# A minibinder against a bacterial diphosphokinase

The starting design was a 65-residue minibinder that laid its third helix across an alanine-rich helical surface of the target, with a loop near its N terminus resting alongside. The target was 2-amino-4-hydroxy-6-hydroxymethyldihydropteridine diphosphokinase from Actinomycetes, an enzyme of folate biosynthesis. Nothing here was measured: every structure and every effect on binding is a computed prediction.

Target sequence: MHAVLALGANVGHRAATLRAAVDALTATDGITVDAVSTFVESAPVGAVPDQPDFLNAVALVTTTLGPHELLAAAHAVEAALGLDRSTKVPDGPRPIDVDVVAYGDVELDEDGLVLPHPRAHERAFVLGPWLELDPHARLPQGPVADLLARVAP

Starting binder: RSIELSEEYPGWLYKVFEENKDELERLFAAGELEKLYAFLRRNVKDKVKFYIMRSFILDFYEASQ

Here is the predicted structure of the unmutated complex.
């Protein structure tokens, strides 16, 4: 199964953390990392003042894991890199985020997992790096190229 | 140059480094990265954690060149 992961970090050694996250994903049984985008900088969103900018990337993977198993693997990488989800502040600073953006053409809306990610179509820091890796990328809302043009003119 | 860890690294990584500090620093200072990774693989049994630590060491080494 082909899947799309989004990575982000905005504290500490951001690029090093993203590289370590990619290496951790590659080391995970049932995940093959097929491609990783360049790292892009984005402004933090939300009410927490004076946060550092995020560094973001997209990874294209081939996986034998089901959707919930892939999410659990993504969370395991976050935990190994120091994310404590029990103290996570909404829109606050994070050492690492690893999200599942898409899992083939699967559409899910289950407790703890919504696929495709419900806000990906509005996020240039997801759409841009994804388009870099796959010019034909699509979401239910339309081609990623068209979506990116709307949010990042 | 010695390996310096900040408060931003996971606690388990600090623990591995402190438990093996002399050998890791010796191999790092000698530039013996392949031997350093082999030593770590023997001492960090979790494959995911090994590759995380390897990734940070490579970044730290490249920054020191």
């Amino acid at each position: 199964m082909h899947a799309v992961l989004a990575l982000g970090a905005n504290v500490g050694h951001r690029a090093a953390t993203l590289r370590a996250a990619v290496d951790a994903l590659t080391a995970t049984d049932g995940i093959t990392v097929d491609a990783v985008s360049t790292f892009v900088e984005s402004a933090p969103v939300g009410a927490v003042p004076d946060q550092p900018d995020f560094l973001n990337a997209v990874a294209l993977v081939t996986t034998t894991l089901g959707p919930h198993e892939l999410l659990a693997a993504a969370h395991a990488v976050e935990a190994a890199l120091g994310l404590d989800r029990s103290t996570k502040v909404p829109d606050g600073p994070r050492p690492i985020d690893v999200d599942v953006v898409a899992y083939g053409d699967v559409e899910l809306d289950e407790d703890g997992l919504v696929l495709p990610h419900p806000r990906a179509h509005e996020r240039a820091f997801v759409l841009g790096p994804w388009l870099e890796l796959d010019p034909h990328a699509r979401l239910p809302q339309g081609p990623v190229a068209d979506l990116l043009a709307r949010v990042a003119p | 140059r010695s390996i310096e860890l900040s408060e931003e690294y996971p606690g388990w990584l600090y623990k591995v480094f402190e438990e093996n500090k002399d050998e890791l620093e010796r191999l790092f200072a000698a530039g013996e990265l392949e031997k350093l990774y082999a030593f770590l693989r023997r001492n960090v049994k979790d494959k995911v954690k090994f590759y995380i630590m390897r990734s940070f060491i490579l970044d730290f080494y490249e920054a020191s060149q």

Along the binder's third helix, Lys47 and Tyr51 lay against target Ala27, Val48 against Ala24, and Ile52 against Ala24, Ala80 and Leu81. Binder Ser55 hydrogen-bonded to target Asp23 and the backbone of Ala20. Binder Phe56 covered target Ala16, Thr17, Ala20 and Leu81, while binder Asp59 touched Ala16 and formed a salt bridge with Arg19.

In the binder's loop, Glu8, Tyr9 and Pro10 met target Gly12, His13 and Leu81, respectively. Just beyond them, Trp12 of the binder's first helix hydrogen-bonded to the backbone of target Ala80. Each round mutated the best design so far, called the parent, and was judged against it.

## The His13 edge and the alanine-rich face

The first round, S6H, left the modelled interaction about as strong as before. Ser6 in the binder's loop had only grazed target His13, whereas histidine lay against it and made a hydrogen bond. An exposed hydrogen bond competes with water, which may be why it earned nothing. The starting design remained the parent.

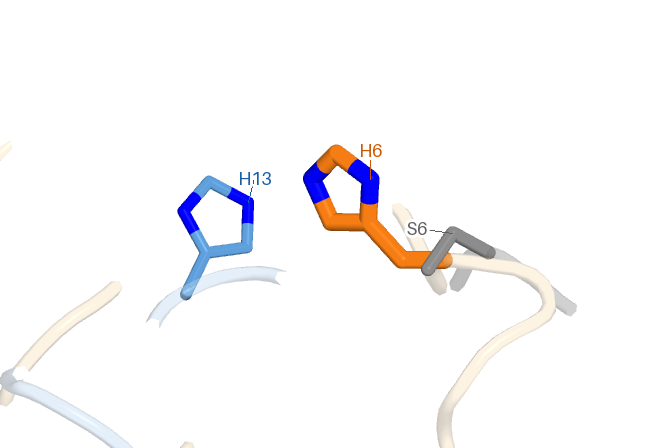
S6H beside target His13, with the old side chain in gray, the new one in orange and the target in blue. In every panel, a dashed line is a polar contact in that particular model; a bond that most other predictions lack is treated as absent in the text.

With F56H, the modelled interaction became far weaker. Phenylalanine had spanned target Ala16, Thr17, Ala20 and Leu81, but histidine reached only Ala16. Binder Ser55 also lost its hydrogen bond to the Ala20 backbone, and Asp59 its contact with Ala16. A smaller, polar ring probably suited this largely nonpolar patch poorly, and Phe56 stayed.

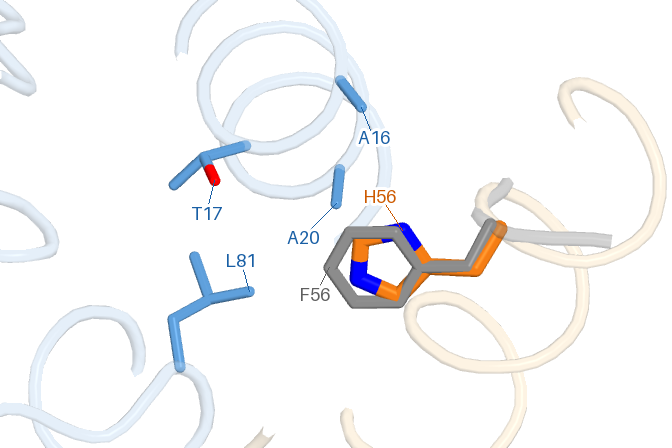
F56H with target Ala16, Thr17, Ala20 and Leu81.

Y51A strengthened the modelled interaction. The tyrosine on the third helix had leaned on target Ala27, and the alanine sat against Asp23 instead. Binder Lys47 came away from Ala27, and Asp59 from Ala16, so the gain did not come from added contact. Perhaps the bulky ring had hindered the seating of the helix. Ala51 was carried forward.

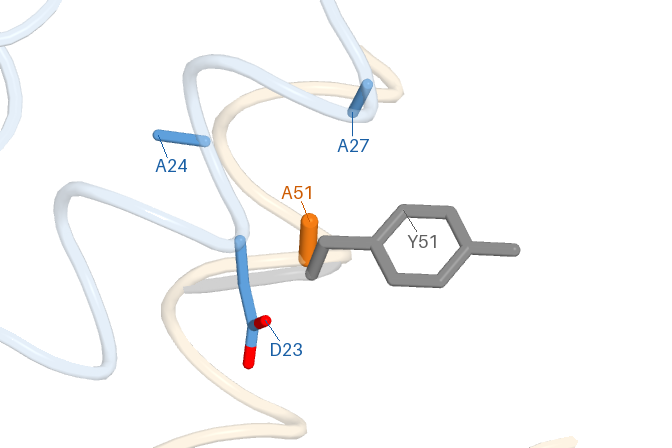
Y51A with target Asp23, Ala24 and Ala27.

Next came S6D+F60L, and the modelled interaction grew stronger. Ser6 had no persistent contact in this parent, while Asp6 rested against target His13 and hydrogen-bonded to it, a natural pairing of carboxylate and imidazole. Binder Tyr9, Phe56 and Asp59 regained contact with target His13, Thr17 and Ala16, respectively. Position 60, on the third helix, made no lasting contact as either residue, but could have acted through the binder's fold. The credit could not be divided, and both mutations entered the parent.

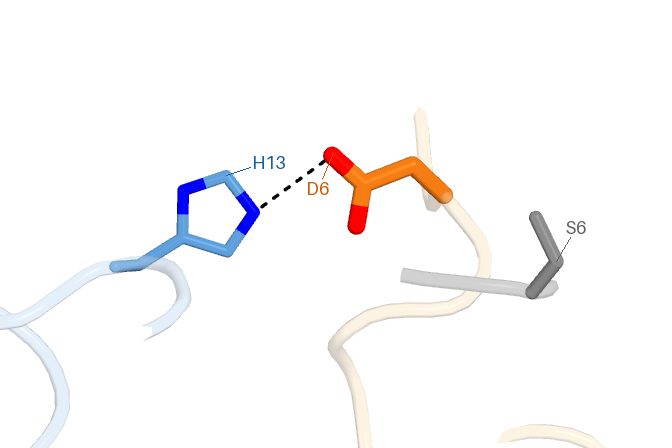
S6D beside target His13, with the old binder superimposed on the new pose.

## The third helix over Arg19 and Leu81

F56M+D59S weakened the modelled interaction. Methionine gave up the broad footprint of the binder's phenyl ring and only brushed target Leu81. Ser59 hydrogen-bonded to target Arg19, but lacked the aspartate's salt bridge and its contact with Ala16. Either the reduced packing or the missing charge could have been responsible, and the pair was dropped.

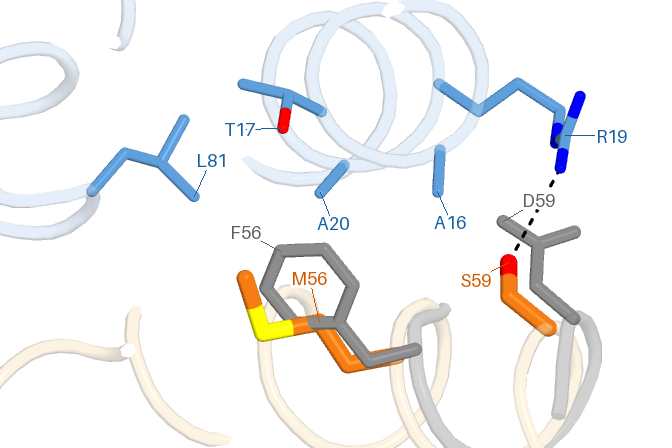
F56M+D59S with target Ala16, Thr17, Arg19, Ala20 and Leu81.

At the same positions, F56W+D59V made the modelled interaction much weaker. Despite its size, tryptophan found no stable hold on the target, suggesting that it did not fit where phenylalanine had. Valine still touched target Ala16 but could not pair with Arg19. The disturbance reached the binder's loop, where Glu8 and Tyr9 left target Gly12 and His13. Neither mutation was kept.

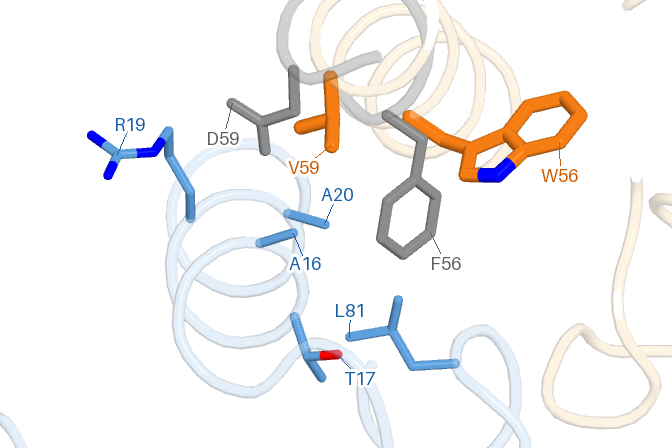
F56W+D59V with target Ala16, Thr17, Arg19, Ala20 and Leu81.

The modelled interaction fell sharply with I52L. In the middle of the binder's contact helix, leucine retained target Ala24, Ala80 and Leu81 and even added Ala20, so the contacts did not explain the loss. The two isomers branch at different carbons, and a surface of short, rigid alanines may have had little room to adjust. Ile52 was retained.

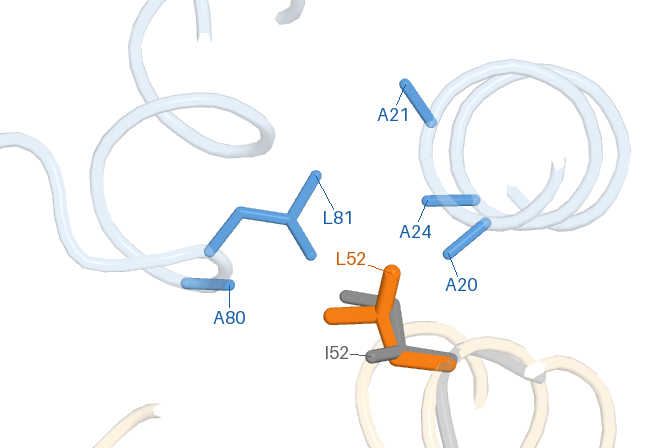
I52L among target Ala20, Ala21, Ala24, Ala80 and Leu81.

## The binder's loop and its neighbouring helices

P10I+D59P gave a far weaker modelled interaction. Ile10 touched target Leu81 as the loop proline had, but Pro59 lost both Arg19 and Ala16. Binder Asp6 lost its hydrogen bond to target His13, and Glu8 and Tyr9 lost their contacts, although the backbone of binder Glu4 picked up a bond to His13. Removing proline can loosen a loop, and introducing it can distort a helix, so either change might have done harm. The parent stood.

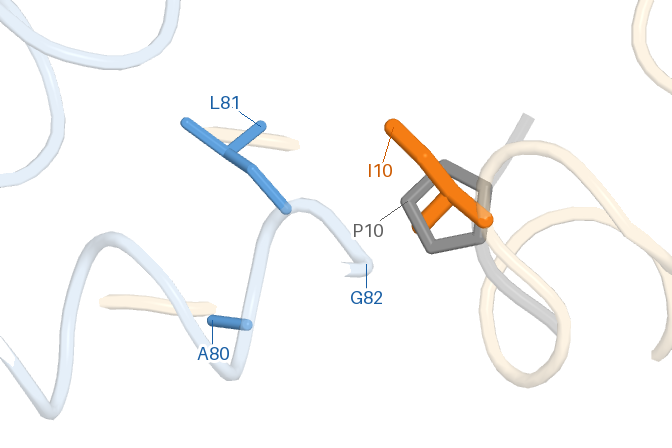
P10I with target Ala80, Leu81 and Gly82.

Under Y9F+F56I, the modelled interaction was weaker. Lacking the hydroxyl, binder residue 9 left target His13 and merely skimmed Thr17. Ile56 held none of the phenylalanine's contacts, and binder Asp59 slipped off target Ala16. Hydrophobicity alone did not preserve the packing, though the cost of each mutation could not be separated. Both were discarded.

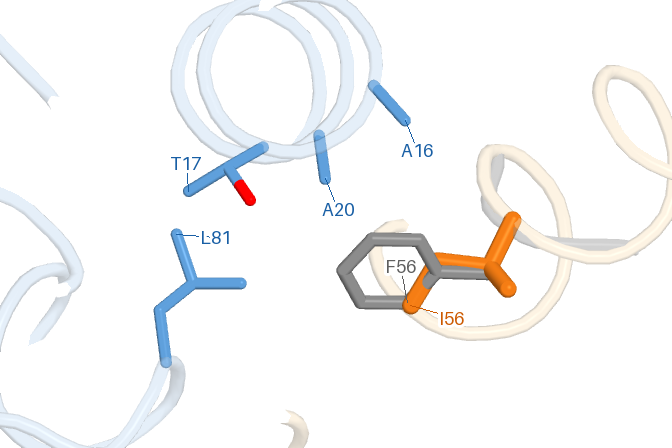
F56I with target Ala16, Thr17, Ala20 and Leu81.

E8Q made no appreciable difference to the modelled interaction. Glutamine lay against target Gly12 just as the loop glutamate had, which suggested that this contact did not depend on a negative charge. The parent kept Glu8.

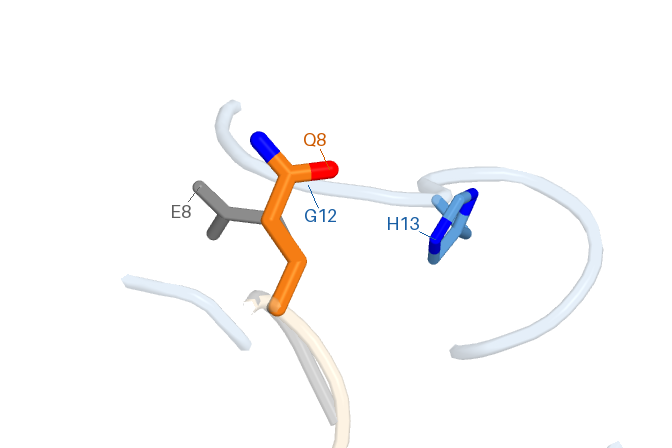
E8Q beside target Gly12 and His13.

P10A weakened the modelled interaction greatly. Where proline had sat against target Leu81, alanine made only glancing contact with Ala79, Ala80, Leu81 and Gly82. Binder Tyr9 exchanged its packing against target His13 for a hydrogen bond to Thr17, while binder Glu8 left Gly12 and Phe56 left Thr17. The proline ring probably both supplied a nonpolar surface and held the loop in register, and it stayed.

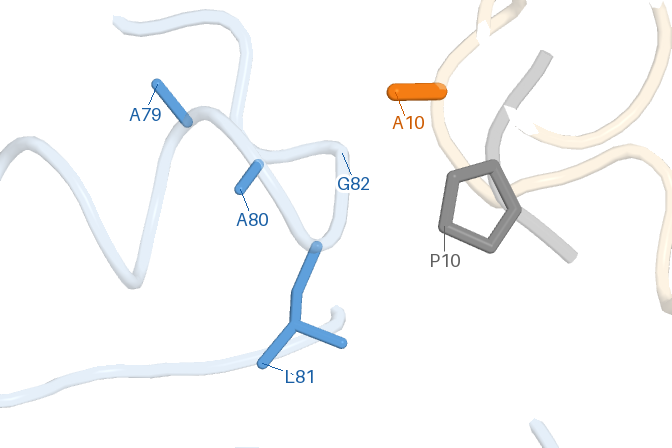
P10A with target Ala79, Ala80, Leu81 and Gly82.

With Y14L, the modelled interaction became stronger. This position lay in the binder's first helix, and neither tyrosine nor leucine made sustained contact with the target, so the contacts offered no explanation. Leucine favors helices and might have improved the binder's own packing near the loop, but that is conjecture. This variant became the parent.

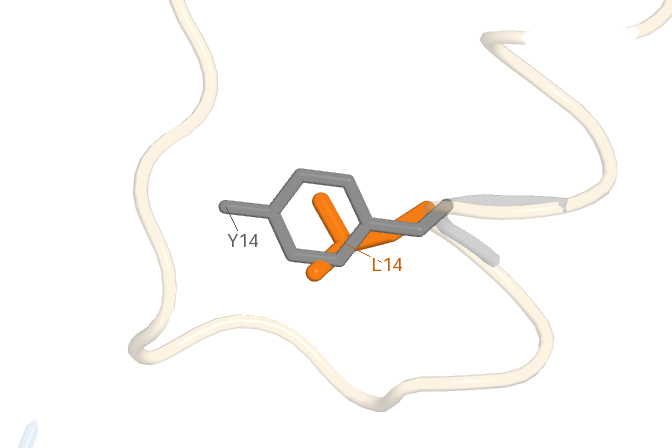
Y14L in the binder, with no target residue near enough to be drawn.

Y9Q produced a weaker modelled interaction. The tyrosine had rested against target His13, whereas glutamine found no lasting partner. Binder Asp6 lost its hydrogen bond to His13 and Glu8 its contact with Gly12, although Pro10 gained one with target Gly82. The tyrosine seemed to help position its loop neighbours, and it was retained.

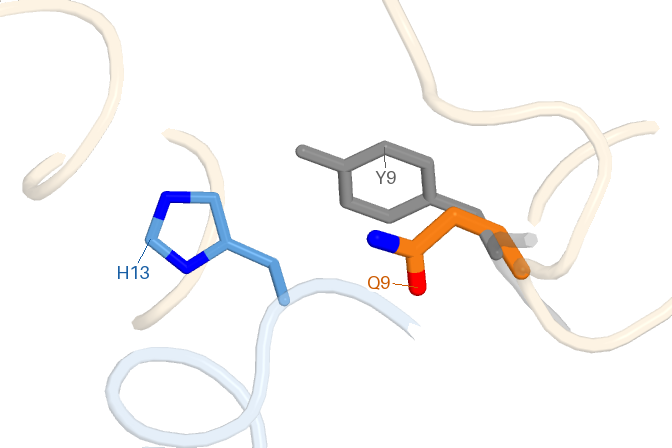
Y9Q beside target His13.

## Along the helix from Asp29 to Thr17

After K47F, the modelled interaction was essentially unchanged. In this parent, Lys47 of the third helix formed a salt bridge with target Asp29. Phenylalanine replaced that with nonpolar contact to Ala27, and binder Ala51 came away from target Asp23. The changes may have cancelled, or this edge of the site may have contributed little. Lys47 stayed.

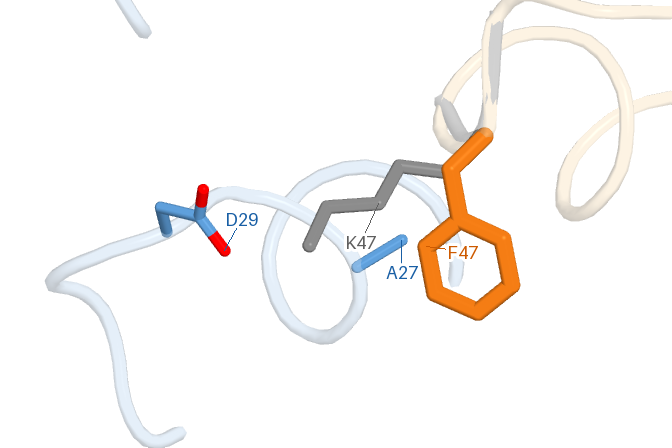
K47F with target Ala27 and Asp29.

F56M on its own left the modelled interaction at about the parent's strength. Of the phenylalanine's partners, methionine kept only target Ala20, which binder Ile52 now also touched. A flexible, nonpolar chain could apparently serve where histidine had not. That cast suspicion on D59S in the earlier F56M+D59S round, although the parent had since acquired Leu14. Methionine was not adopted.

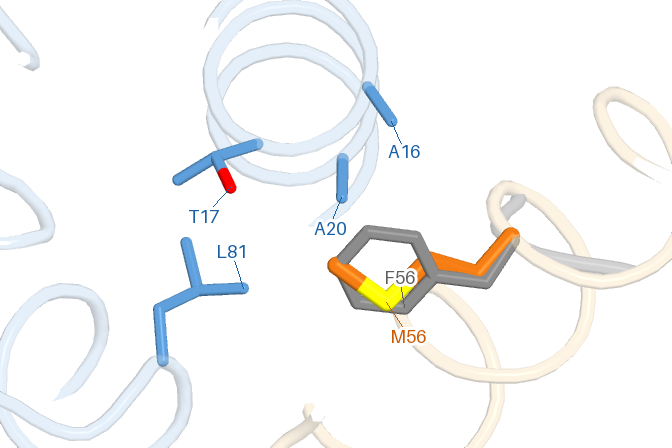
F56M with target Ala16, Thr17, Ala20 and Leu81.

V48M+F56Y neither strengthened nor weakened the modelled interaction noticeably. Binder Val48 had touched target Ala24 and Ala27, and the longer methionine reached Ala24, Ala76 and Val77. Tyr56 preserved the whole phenylalanine footprint and added a hydrogen bond to target Thr17. The new contacts brought no net benefit, though opposing effects could have been hidden within the pair. The parent was unchanged.

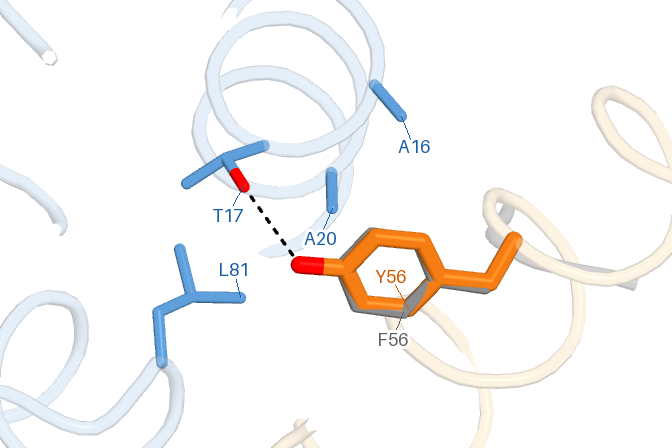
F56Y with target Ala16, Thr17, Ala20 and Leu81.

## His13 and the adjoining nonpolar patch

D6P left the modelled interaction far weaker. Proline still lay against target His13 but could not replace the aspartate's hydrogen bond. Binder Tyr9 also lost His13, and Phe56 lost target Thr17. Since histidine at position 6 had bonded to His13 without benefit, the missing bond was probably not the whole story, and the lost charge or proline's restricted backbone may have mattered too. Asp6 was kept.

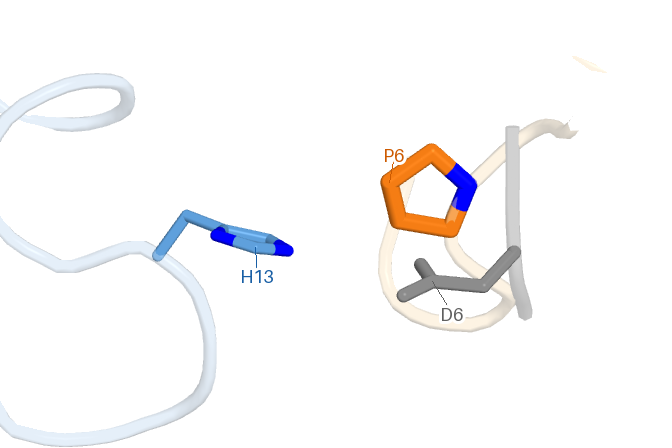
D6P beside target His13.

Y9L+F56M caused a large weakening of the modelled interaction. Leu9 did not maintain the tyrosine's contact with target His13, and Met56 had no settled contact with the patch that phenylalanine had covered. Binder Asp6 lost its hydrogen bond to His13 and Glu8 left Gly12, as with Y9Q. Because F56M alone had been neutral in this same parent, the loss pointed to Y9L, either by itself or in combination with the methionine. The pair was not kept.

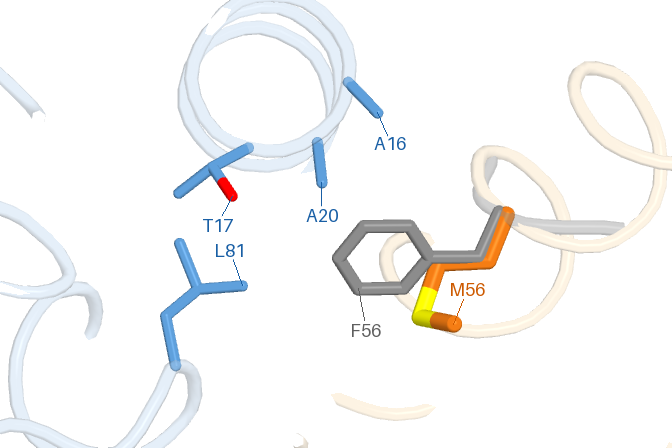
F56M with target Ala16, Thr17, Ala20 and Leu81.

## The interface as a whole

The best design overall was the parent established by Y14L, carrying S6D+Y14L+Y51A+F60L. Its modelled interaction was far stronger than that of the starting design, and its interface was predicted with confidence.

Final binder: RSIELDEEYPGWLLKVFEENKDELERLFAAGELEKLYAFLRRNVKDKVKFAIMRSFILDLYEASQ

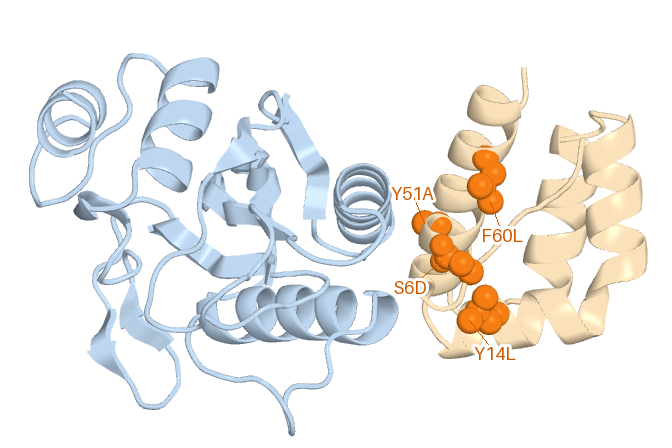
The final complex, with the target in pale blue, the binder in pale orange and the side chains that differ from the start as orange spheres.

The predictions favored a helix fitted closely to the target's alanines and Leu81. On the binder, that meant isoleucine rather than leucine at 52, a small alanine rather than tyrosine at 51, and phenylalanine at 56. Methionine was tolerated at 56 with the rest of the interface intact, as was tyrosine alongside V48M. Histidine was disfavored, and tryptophan and isoleucine lost contact in the pairs that included them. Binder Asp59 supplied the charge opposite target Arg19, and every pair that replaced it fared worse. Binder Ser55 and Trp12 provided hydrogen bonds but were never varied.

In the binder's loop, the predictions favored Tyr9 against target His13 and Pro10 against Leu81, with Asp6, which arrived together with Leu60, bonding to His13. Leucine was preferred to tyrosine at binder position 14, away from the interface, while positions 8 and 47 each tolerated an uncharged replacement. The changes to avoid were proline at 6, loss of Tyr9 or Pro10, and a polar ring as small as histidine at 56, with proline at 59 also suspect.